# Designing a nanobody against an Anaerolineae HMG-CoA reductase

How does a nanobody grip a surface where greasy side chains lie among charged residues and exposed backbone? Covering hydrocarbon is generally favorable, but covering a polar group costs energy unless a new partner replaces its water. This site on hydroxymethylglutaryl-CoA reductase from an Anaerolineae bacterium poses both problems, across a short helix, neighboring loops and a strand. No binding measurements enter this account, and every structure and outcome is computed.

Target sequence, possibly a single domain: MAVPSFLLKKLYIKGSLKNTAQGFELALKNNLAPGSLIGLGPLKIDETEYPPSAVTMVTPQGEFKGDQVSSKSPLTFAMNTEVKIRVQGEPISEGTHHIVFSVLTREVGRIEFDLTDNLTP

Starting nanobody: QVQLQESGGGTVQPGGSLKLSCSAAPESLGDSWLMGWFRQAPGQEREFVAGINWANGDTYYADSVKGRFTISRDNAMNAVYLQMNSVKAEDTAVYYCAAVNVWALFSRSNAGFYWGQGTQVTVSS

A model of the two together, with the target as the first chain:
């Protein structure tokens, strides 16, 4: 079953996908519920996977590499916080992209959610 | 462990109104919880109808009920209410009260859901 779109709107800053000098980035904003991240799975963009080690999460608590997150070193995803997701890799083309997050949460175990966003010049 | 009790189901004419109630006991819901309603018609999968985010009071509605149904809550009583207006034949279903950790909606598992026993709503002329 796909995640209801009204919930996705509470997690993603649409239009935030953009290229950077080191790859690309996008932003999440938690308008849904507090959560505890205890693991990051690979991030998928279309057909390309990026390992957690290529991902940096920029949070109000600081910057964290995706492979630093574990049950012993959890990352809090508090209400009303923005997290920038920086990914090291090749620049992404213009146009529409399908982005898949897989994360392990303390509250309910593994969850996945898909986003679609458009990269414009 | 959360126990949910629904009431208010019954038969209603098309265009009519009905109010469903659900209370949770014996515990208060936490900040990551949603309480609300799902429904299931014969031969169909259970579908989301309406819910309230316990952290901030935000309400959510399925597209098929927007503008016709209103969900509300009473925090002191750990209760939610579903006001069903302008009902249609397609609203006929068993309505289940639910309490769920919001993140479980992103999982394929139902492990984070608590369900009531259901209350029948029948829309017939």
């Amino acid at each position: 079953m796909a995640v209801p779109s009204f919930l996705l709107k509470k997690l993603y800053i649409k239009g935030s996908l953009k290229n950077t000098a080191q790859g690309f980035e996008l932003a999440l904003k938690n308008n849904l519920a507090p959560g505890s991240l205890i693991g990051l799975g690979p991030l998928k963009i279309d057909e390309t996977e990026y390992p957690p080690s290529a991902v940096t999460m920029v949070t109000p608590q600081g910057e964290f590499k995706g492979d630093q997150v574990s049950s012993k070193s959890p990352l809090t995803f508090a209400m009303n916080t923005e997290v920038k997701i920086r990914v090291q890799g090749e620049p992404i083309s213009e146009g529409t992209h399908h982005i898949v997050f897989s994360v392990l949460t303390r509250e309910v175990g593994r969850i996945e959610f898909d986003l679609t966003d458009n990269l414009t010049p | 462990q959360v126990q949910l009790q629904e009431s208010g189901g019954g038969t209603v004419q098309p265009g009519g109104s009905l109010k469903l109630s659900c209370s949770a006991a014996p515990e208060s819901l936490g900040d990551s919880w949603l309480m609300g309603w799902f429904r299931q018609a014969p031969g169909q999968e259970r579908e989301f109808v309406a819910g309230i985010n316990w952290a901030n009071g935000d309400t959510y509605y399925a597209d098929s009920v927007k503008g016709r149904f209103t969900i509300s809550r009473d925090n002191a009583m750990n209760a939610v209410y579903l006001q069903m207006n302008s009902v249609k034949a397609e609203d006929t279903a068993v309505y289940y009260c639910a309490a769920v950790n919001v993140w479980a909606l992103f999982s394929r598992s139902n492990a984070g859901f608590y369900w009531g026993q259901g209350t029948q709503v029948t829309v017939s002329s």

Residues are numbered sequentially along each chain, not by an antibody scheme. CDR1, CDR2 and CDR3 are the nanobody's binding loops. Each step mutates the parent sequence, meaning the best design so far, and is compared with it. All mutations are in the nanobody, and target residues are identified as such.

## CDR3 and its neighbors at the target's helix and strand

What follows from mutating asparagine 53 to serine, tyrosine 60 to leucine, leucine 105 to glutamine and phenylalanine 106 to histidine?

Prediction: The set is strongly disfavored by the calculation, which yields no reliable complex. In the parent, Tyr60 and Leu105 touch the target's helix, Asn53 hydrogen-bonds to target Leu32, and Phe106 lies among target Val3, Leu11, Leu32, Ile111 and Phe113. Polar replacements at 105 and 106 plausibly suit these greasy surroundings poorly.

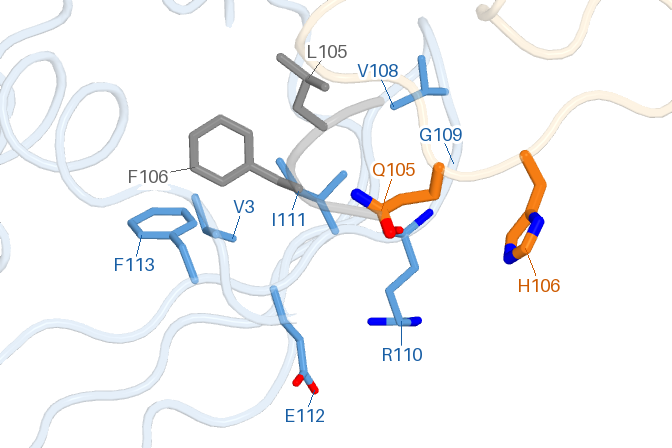
Phenylalanine 106 to histidine and leucine 105 to glutamine, laid onto the parent's pose near target Val3, Ile111 and Phe113, with old side chains gray, new ones orange and target residues blue. Each close-up shows one of several predicted models, with close polar atoms joined by dashes; only those that persist from model to model count as bonds in the text.

How does the design fare with asparagine 53 to threonine, leucine 105 to isoleucine, serine 107 to tyrosine and arginine 108 to glutamate?

Prediction: The combination is predicted to be neutral, so the parent stays. Ile105 keeps the contact with target Leu7, while Tyr107 and Glu108 add hydrogen bonds to the backbone of target Val108 and Met1, respectively. Losing the bonds from position 53 to target Leu32 and from Phe106 to target Glu112 may offset this.

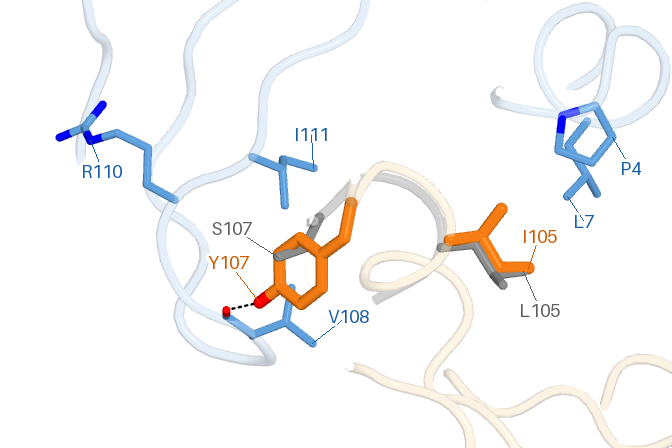
Serine 107 to tyrosine and leucine 105 to isoleucine, with target Leu7, Val108 and Ile111.

What about aspartate 58 to tyrosine, tryptophan 103 to glutamine, alanine 104 to threonine and leucine 105 to aspartate?

Prediction: This variant is far inferior by the score and has no dependable placement. The parent's Trp103 spans target Leu11, Leu32 through Gly35, and Ile111, a surface glutamine probably cannot cover. The set also removes Asp58's salt bridge to target Lys10 and puts a charge where Leu105 meets target Leu7.

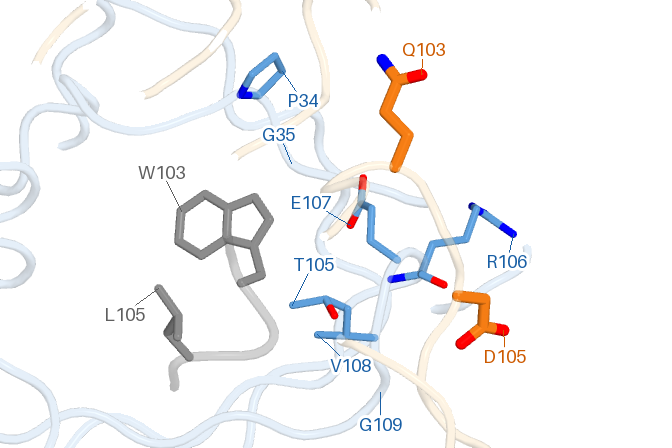
Tryptophan 103 to glutamine and leucine 105 to aspartate, laid onto the parent's pose near target Pro34, Gly35 and Val108.

What comes of serine 32 to aspartate, alanine 104 to isoleucine, leucine 105 to tyrosine and serine 107 to phenylalanine?

Prediction: The calculation strongly disfavors them and cannot settle on a complex. Three CDR3 side chains grow together beside target Leu7, Val108 and Ile111, so crowding is possible. Ser32 of CDR1, which hydrogen-bonds to the backbone of target Pro34, also changes.

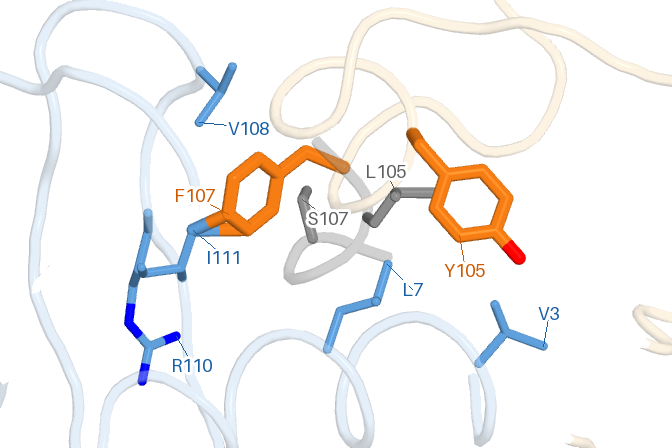
Serine 107 to phenylalanine and leucine 105 to tyrosine, with target Leu7, Val108 and Ile111.

How do serine 32 to asparagine, valine 102 to leucine, leucine 105 to glycine and phenylalanine 106 to tryptophan work together?

Prediction: They are computed to be highly unfavorable, leaving the binding mode uncertain. Glycine removes the side chain that covers target Leu7, while both 102 and 106 grow beside target Leu32. A gap in one place and crowding in another could explain it.

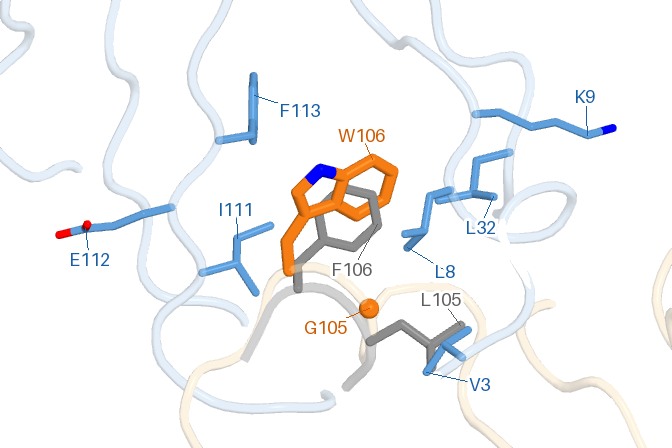
Phenylalanine 106 to tryptophan and leucine 105 to glycine, with target Val3, Leu32 and Phe113.

## The rim of the interface

What is the effect of asparagine 53 to arginine in CDR2, with asparagine 110 to aspartate in CDR3?

Prediction: The score is essentially unchanged, and the parent remains. Arg53 preserves the hydrogen bond to target Leu32's backbone, and position 110 stays clear of the target. CDR1's contacts with target Pro34 and Asp58's salt bridge disappear, suggesting that neither is essential.

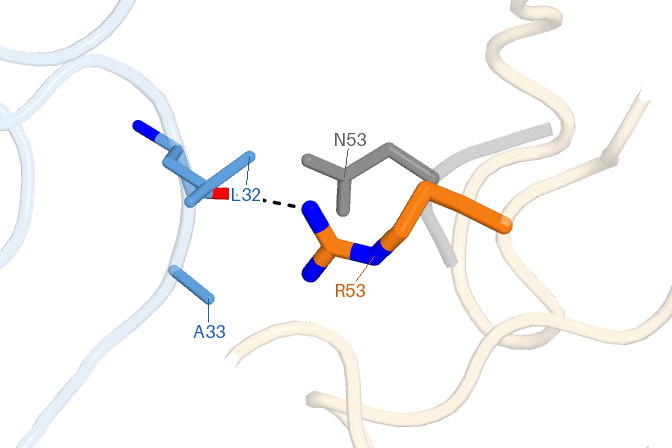
Asparagine 53 to arginine, with target Leu32 and Ala33.

And serine 32 to threonine with serine 107 to arginine?

Prediction: This pair is computed to be neutral and is not kept. Thr32 rests against target Pro34 instead of hydrogen-bonding to it. Where Ser107 only grazes the target, Arg107 touches target Val108 and bonds to its backbone, perhaps compensating.

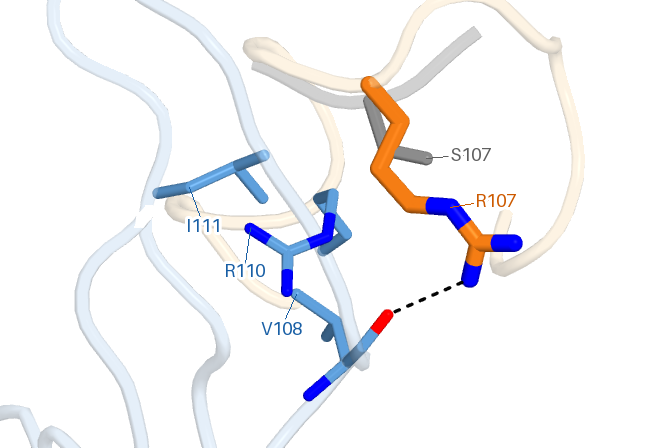
Serine 107 to arginine, with target Val108, Arg110 and Ile111.

## The hydrophobic patch and surrounding loops

What happens with serine 32 to threonine, aspartate 58 to arginine, phenylalanine 106 to leucine and serine 107 to isoleucine?

Prediction: The effect is predicted to be severely deleterious, with no trustworthy complex. Arg58 puts a positive charge where aspartate pairs with target Lys10, which could cause repulsion. The simultaneous CDR3 changes beside target Ile111 prevent assigning blame.

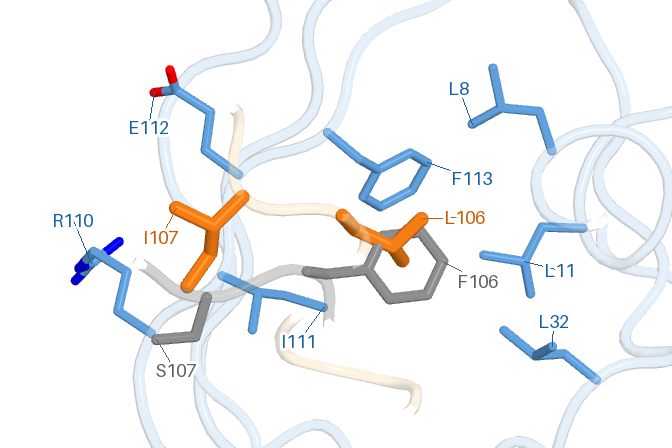
Phenylalanine 106 to leucine and serine 107 to isoleucine, with target Leu11, Ile111 and Phe113.

Where do aspartate 31 to isoleucine, aspartate 58 to glutamine, asparagine 101 to serine and phenylalanine 106 to methionine lead?

Prediction: The variant scores as far inferior, and its position on the target is unresolved. The replaced residues touch target Pro34, Lys10, Val108 and the hydrophobic patch, respectively. Methionine keeps 106 nonpolar, and the contacts do not identify a cause.

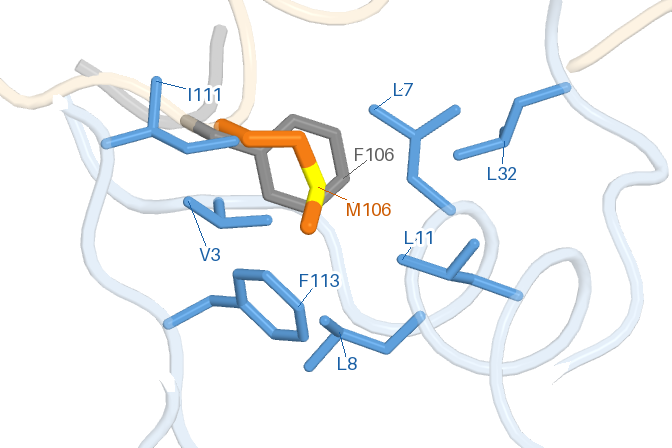
Phenylalanine 106 to methionine, with target Leu7, Leu11 and Phe113.

What results from aspartate 31 to threonine, asparagine 101 to tyrosine, valine 102 to glycine and phenylalanine 106 to leucine?

Prediction: They are neither favored nor disfavored, so the parent stands. The nanobody shifts, and Leu106 lies against target Leu7, Leu8, Leu11, Leu32 and Phe113. Tyr101 extends from target Val108 to Thr105, Glu107 and Ile111, while Gly102 only skims target Leu32. Gains and losses may cancel, and position 106 apparently need not be aromatic.

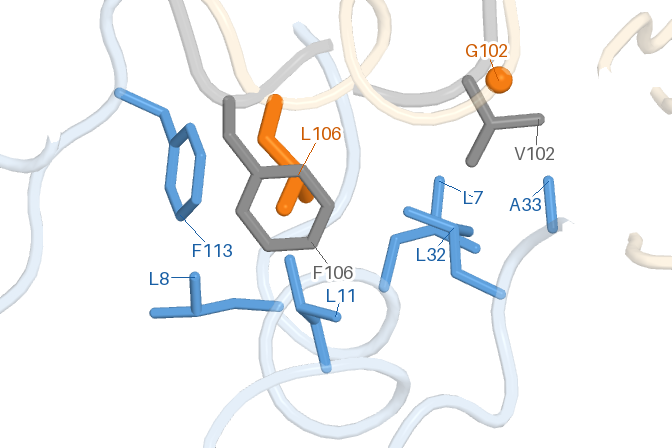
Phenylalanine 106 to leucine and valine 102 to glycine, with the old binder laid onto the new pose near target Leu7, Leu11 and Leu32.

How does the calculation treat alanine 55 to glycine with valine 102 to isoleucine?

Prediction: The pair is favored and becomes the parent sequence. Ile102 retains valine's contact with target Leu32 and also reaches target Leu7, plausibly filling space between two nonpolar residues. Position 55 makes no lasting contact before or after, though glycine could influence the shape of CDR2.

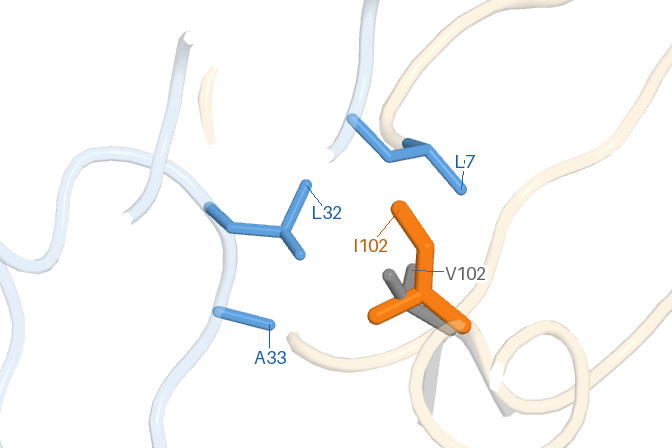
Valine 102 to isoleucine, with target Leu7, Leu32 and Ala33.

What do serine 32 to tyrosine and phenylalanine 106 to tryptophan do?

Prediction: Together they are computed to be unfavorable. Trp106 gains target Leu8 but gives up Leu11, and neighboring Leu105 leaves target Leu7. Tyr32 loses serine's hydrogen bond to target Pro34. The larger ring may disturb the fit, despite new framework contacts.

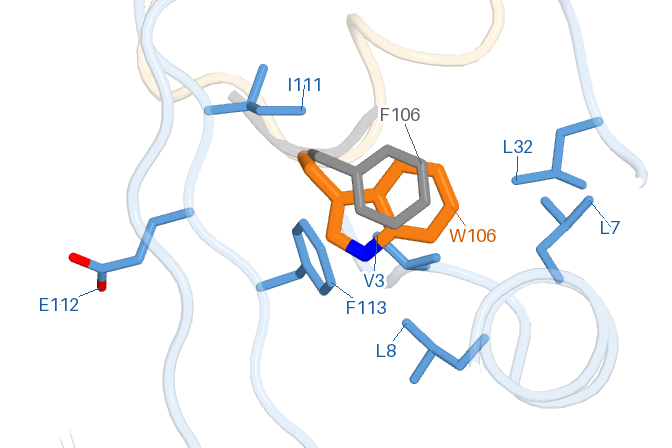
Phenylalanine 106 to tryptophan, with target Leu7, Leu8 and Phe113.

What about phenylalanine 106 to tyrosine with serine 107 to threonine?

Prediction: This variant is inferior by the score. Tyr106 keeps the backbone bond to target Glu112 but loses target Leu7 and Leu11, perhaps because its hydroxyl is awkward among leucines. Thr107 touches target Val108, while Ile102 trades target Leu7 for Ala33.

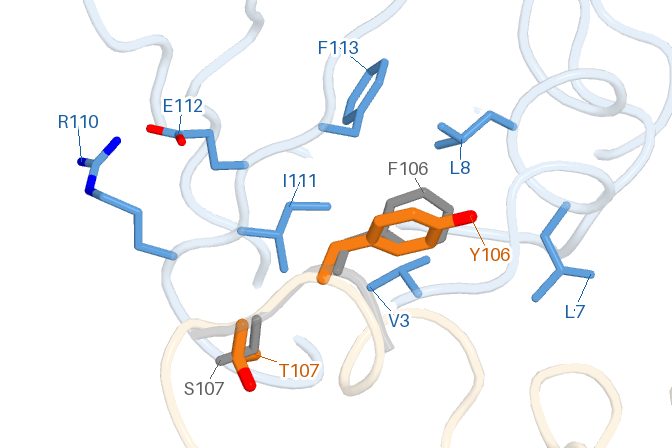
Phenylalanine 106 to tyrosine and serine 107 to threonine, with target Leu7, Ile111 and Phe113.

What is the outcome of asparagine 101 to leucine with phenylalanine 106 to leucine?

Prediction: These mutations are predicted to be beneficial, and both carry forward. Leu101 offers target Val108 a nonpolar partner in place of an amide. Leu106 loses target Leu11 and Leu32 but keeps Val3, Leu7, Ile111, Phe113 and the Glu112 backbone bond. Framework Phe38 and Phe48 gain target Met1 and Pro4, so the smaller residue may let the nanobody seat differently.

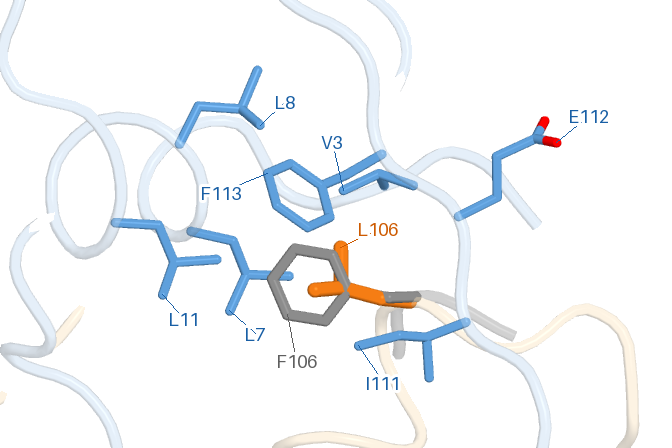
Phenylalanine 106 to leucine, with target Val3, Leu7, Ile111 and Phe113.

How does the design respond to leucine 34 to alanine in CDR1 and leucine 106 to isoleucine?

Prediction: The pair is strongly disfavored. Ile106 gains target Leu32 but loses Val3 and the Glu112 backbone bond, possibly because it branches closer to the main chain. Leu34 only brushes target Phe6, yet shortening it could remove support from the nanobody's own loops.

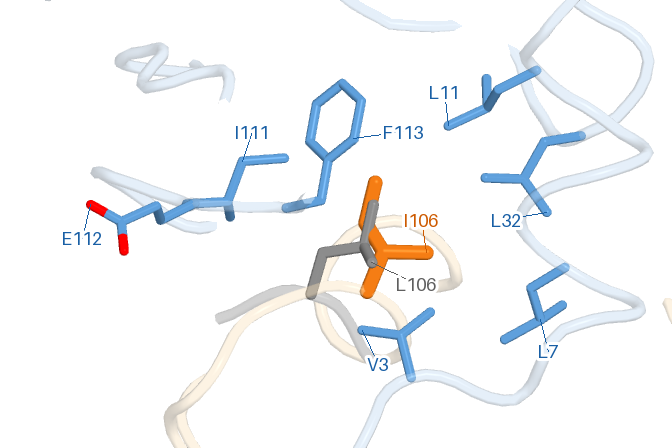
Leucine 106 to isoleucine, with target Val3, Leu32 and Glu112.

## The target's strand and amino terminus

What follows from asparagine 53 to lysine, leucine 101 to histidine, serine 107 to asparagine and asparagine 110 to aspartate?

Prediction: The set is superior by the score and becomes the parent sequence. Asn107 turns a glancing contact into hydrogen bonds with the backbone of target Arg110 and Glu112, plausibly making up for Leu106's lost bond to Glu112. Lys53 keeps its bond to target Leu32 and adds Ala33, His101 adds target Glu107, and Asp110 grazes target Met1. Unchanged Arg108 also bonds to that methionine's backbone. No single mutation can be credited.

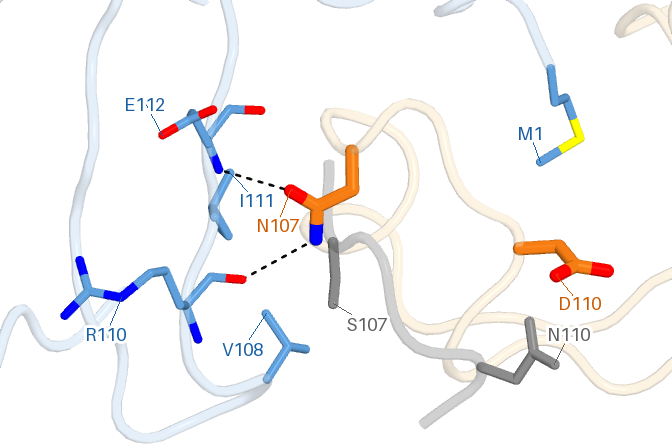
Serine 107 to asparagine and asparagine 110 to aspartate, with target Met1, Arg110 and Glu112.

What comes of serine 32 to isoleucine, tyrosine 60 to phenylalanine, leucine 106 to tryptophan and arginine 108 to methionine?

Prediction: They are computed to be very unfavorable, and no credible complex emerges. Methionine cannot reproduce Arg108's salt bridge with target Asp114, and tryptophan may crowd the space Leu106 occupies among target Leu7, Leu11 and Phe113.

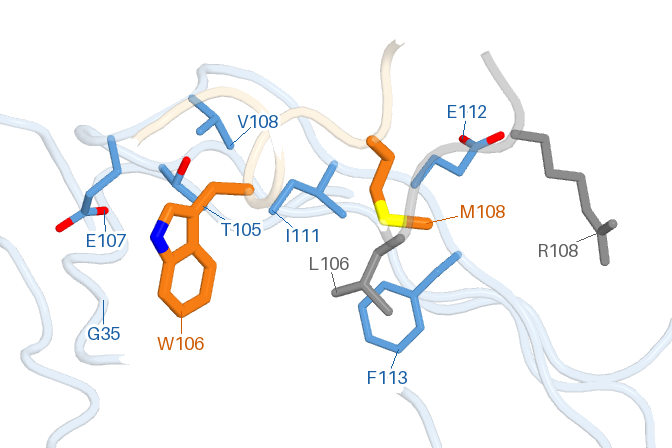
Leucine 106 to tryptophan and arginine 108 to methionine, laid onto the parent's pose near target Ile111, Glu112 and Phe113.

What is the effect of serine 32 to glycine, leucine 105 to methionine, asparagine 107 to valine and phenylalanine 113 to asparagine?

Prediction: The combination is predicted to be strongly deleterious. Val107 touches the target's strand but lacks the amide that bonds to it. Nanobody Asn113 loses phenylalanine's contact with target Met1, and Arg108's bond there also goes. These losses appear to outweigh Met105's extra reach to target Pro4 and Phe6.

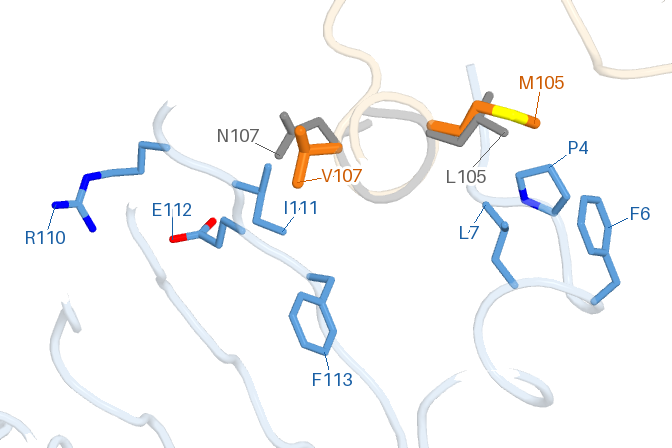
Asparagine 107 to valine and leucine 105 to methionine, with target Phe6, Leu7, Arg110 and Glu112.

## The interface as a whole

The best design carries Lys53, Gly55, His101, Ile102, Leu106, Asn107 and Asp110. It is far superior to the start by the score, and its interface is modelled with confidence.

Final sequence: QVQLQESGGGTVQPGGSLKLSCSAAPESLGDSWLMGWFRQAPGQEREFVAGIKWGNGDTYYADSVKGRFTISRDNAMNAVYLQMNSVKAEDTAVYYCAAVHIWALLNRSDAGFYWGQGTQVTVSS

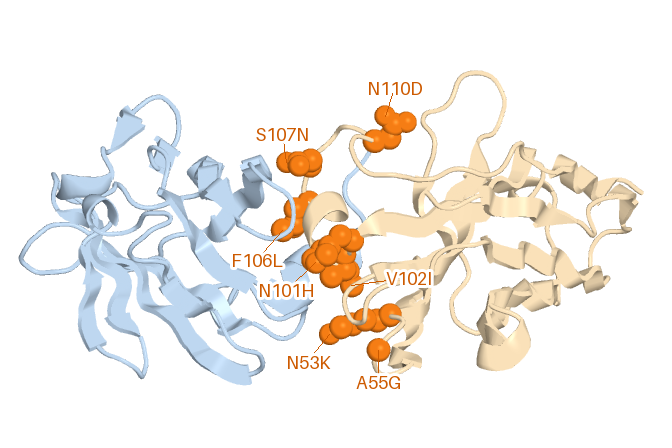
The final complex, with the target pale blue, the nanobody pale orange and side chains that differ from the start as orange spheres.

What does this target want from a binder?

The predictions favor a nonpolar CDR3 center: Trp103 spread across target Leu11, Leu32, Ala33 and Ile111, Ile102 on target Leu32, leucine or isoleucine at 105 on target Leu7, and Leu106 against target Leu7, Leu11 and Phe113. Nanobody Phe48 and Tyr60 cover target Phe6, while nanobody Phe38, Phe113 and Trp115 gather around target Met1.

At the edges, they favor polar partners: Lys53 and Asn107 for exposed target backbone, His101 beside target Glu107, and Arg108 for target Asp114. CDR1's contacts and the Asp58 salt bridge appear dispensable, although every variant replacing Asp58 scores far lower.

The calculations argue against polar residues or glycine at 105, tryptophan, tyrosine or isoleucine at 106, hydrocarbon side chains at 107, and replacing Trp103 with glutamine. Because mutations always arrive in groups, each of these preferences remains an inference.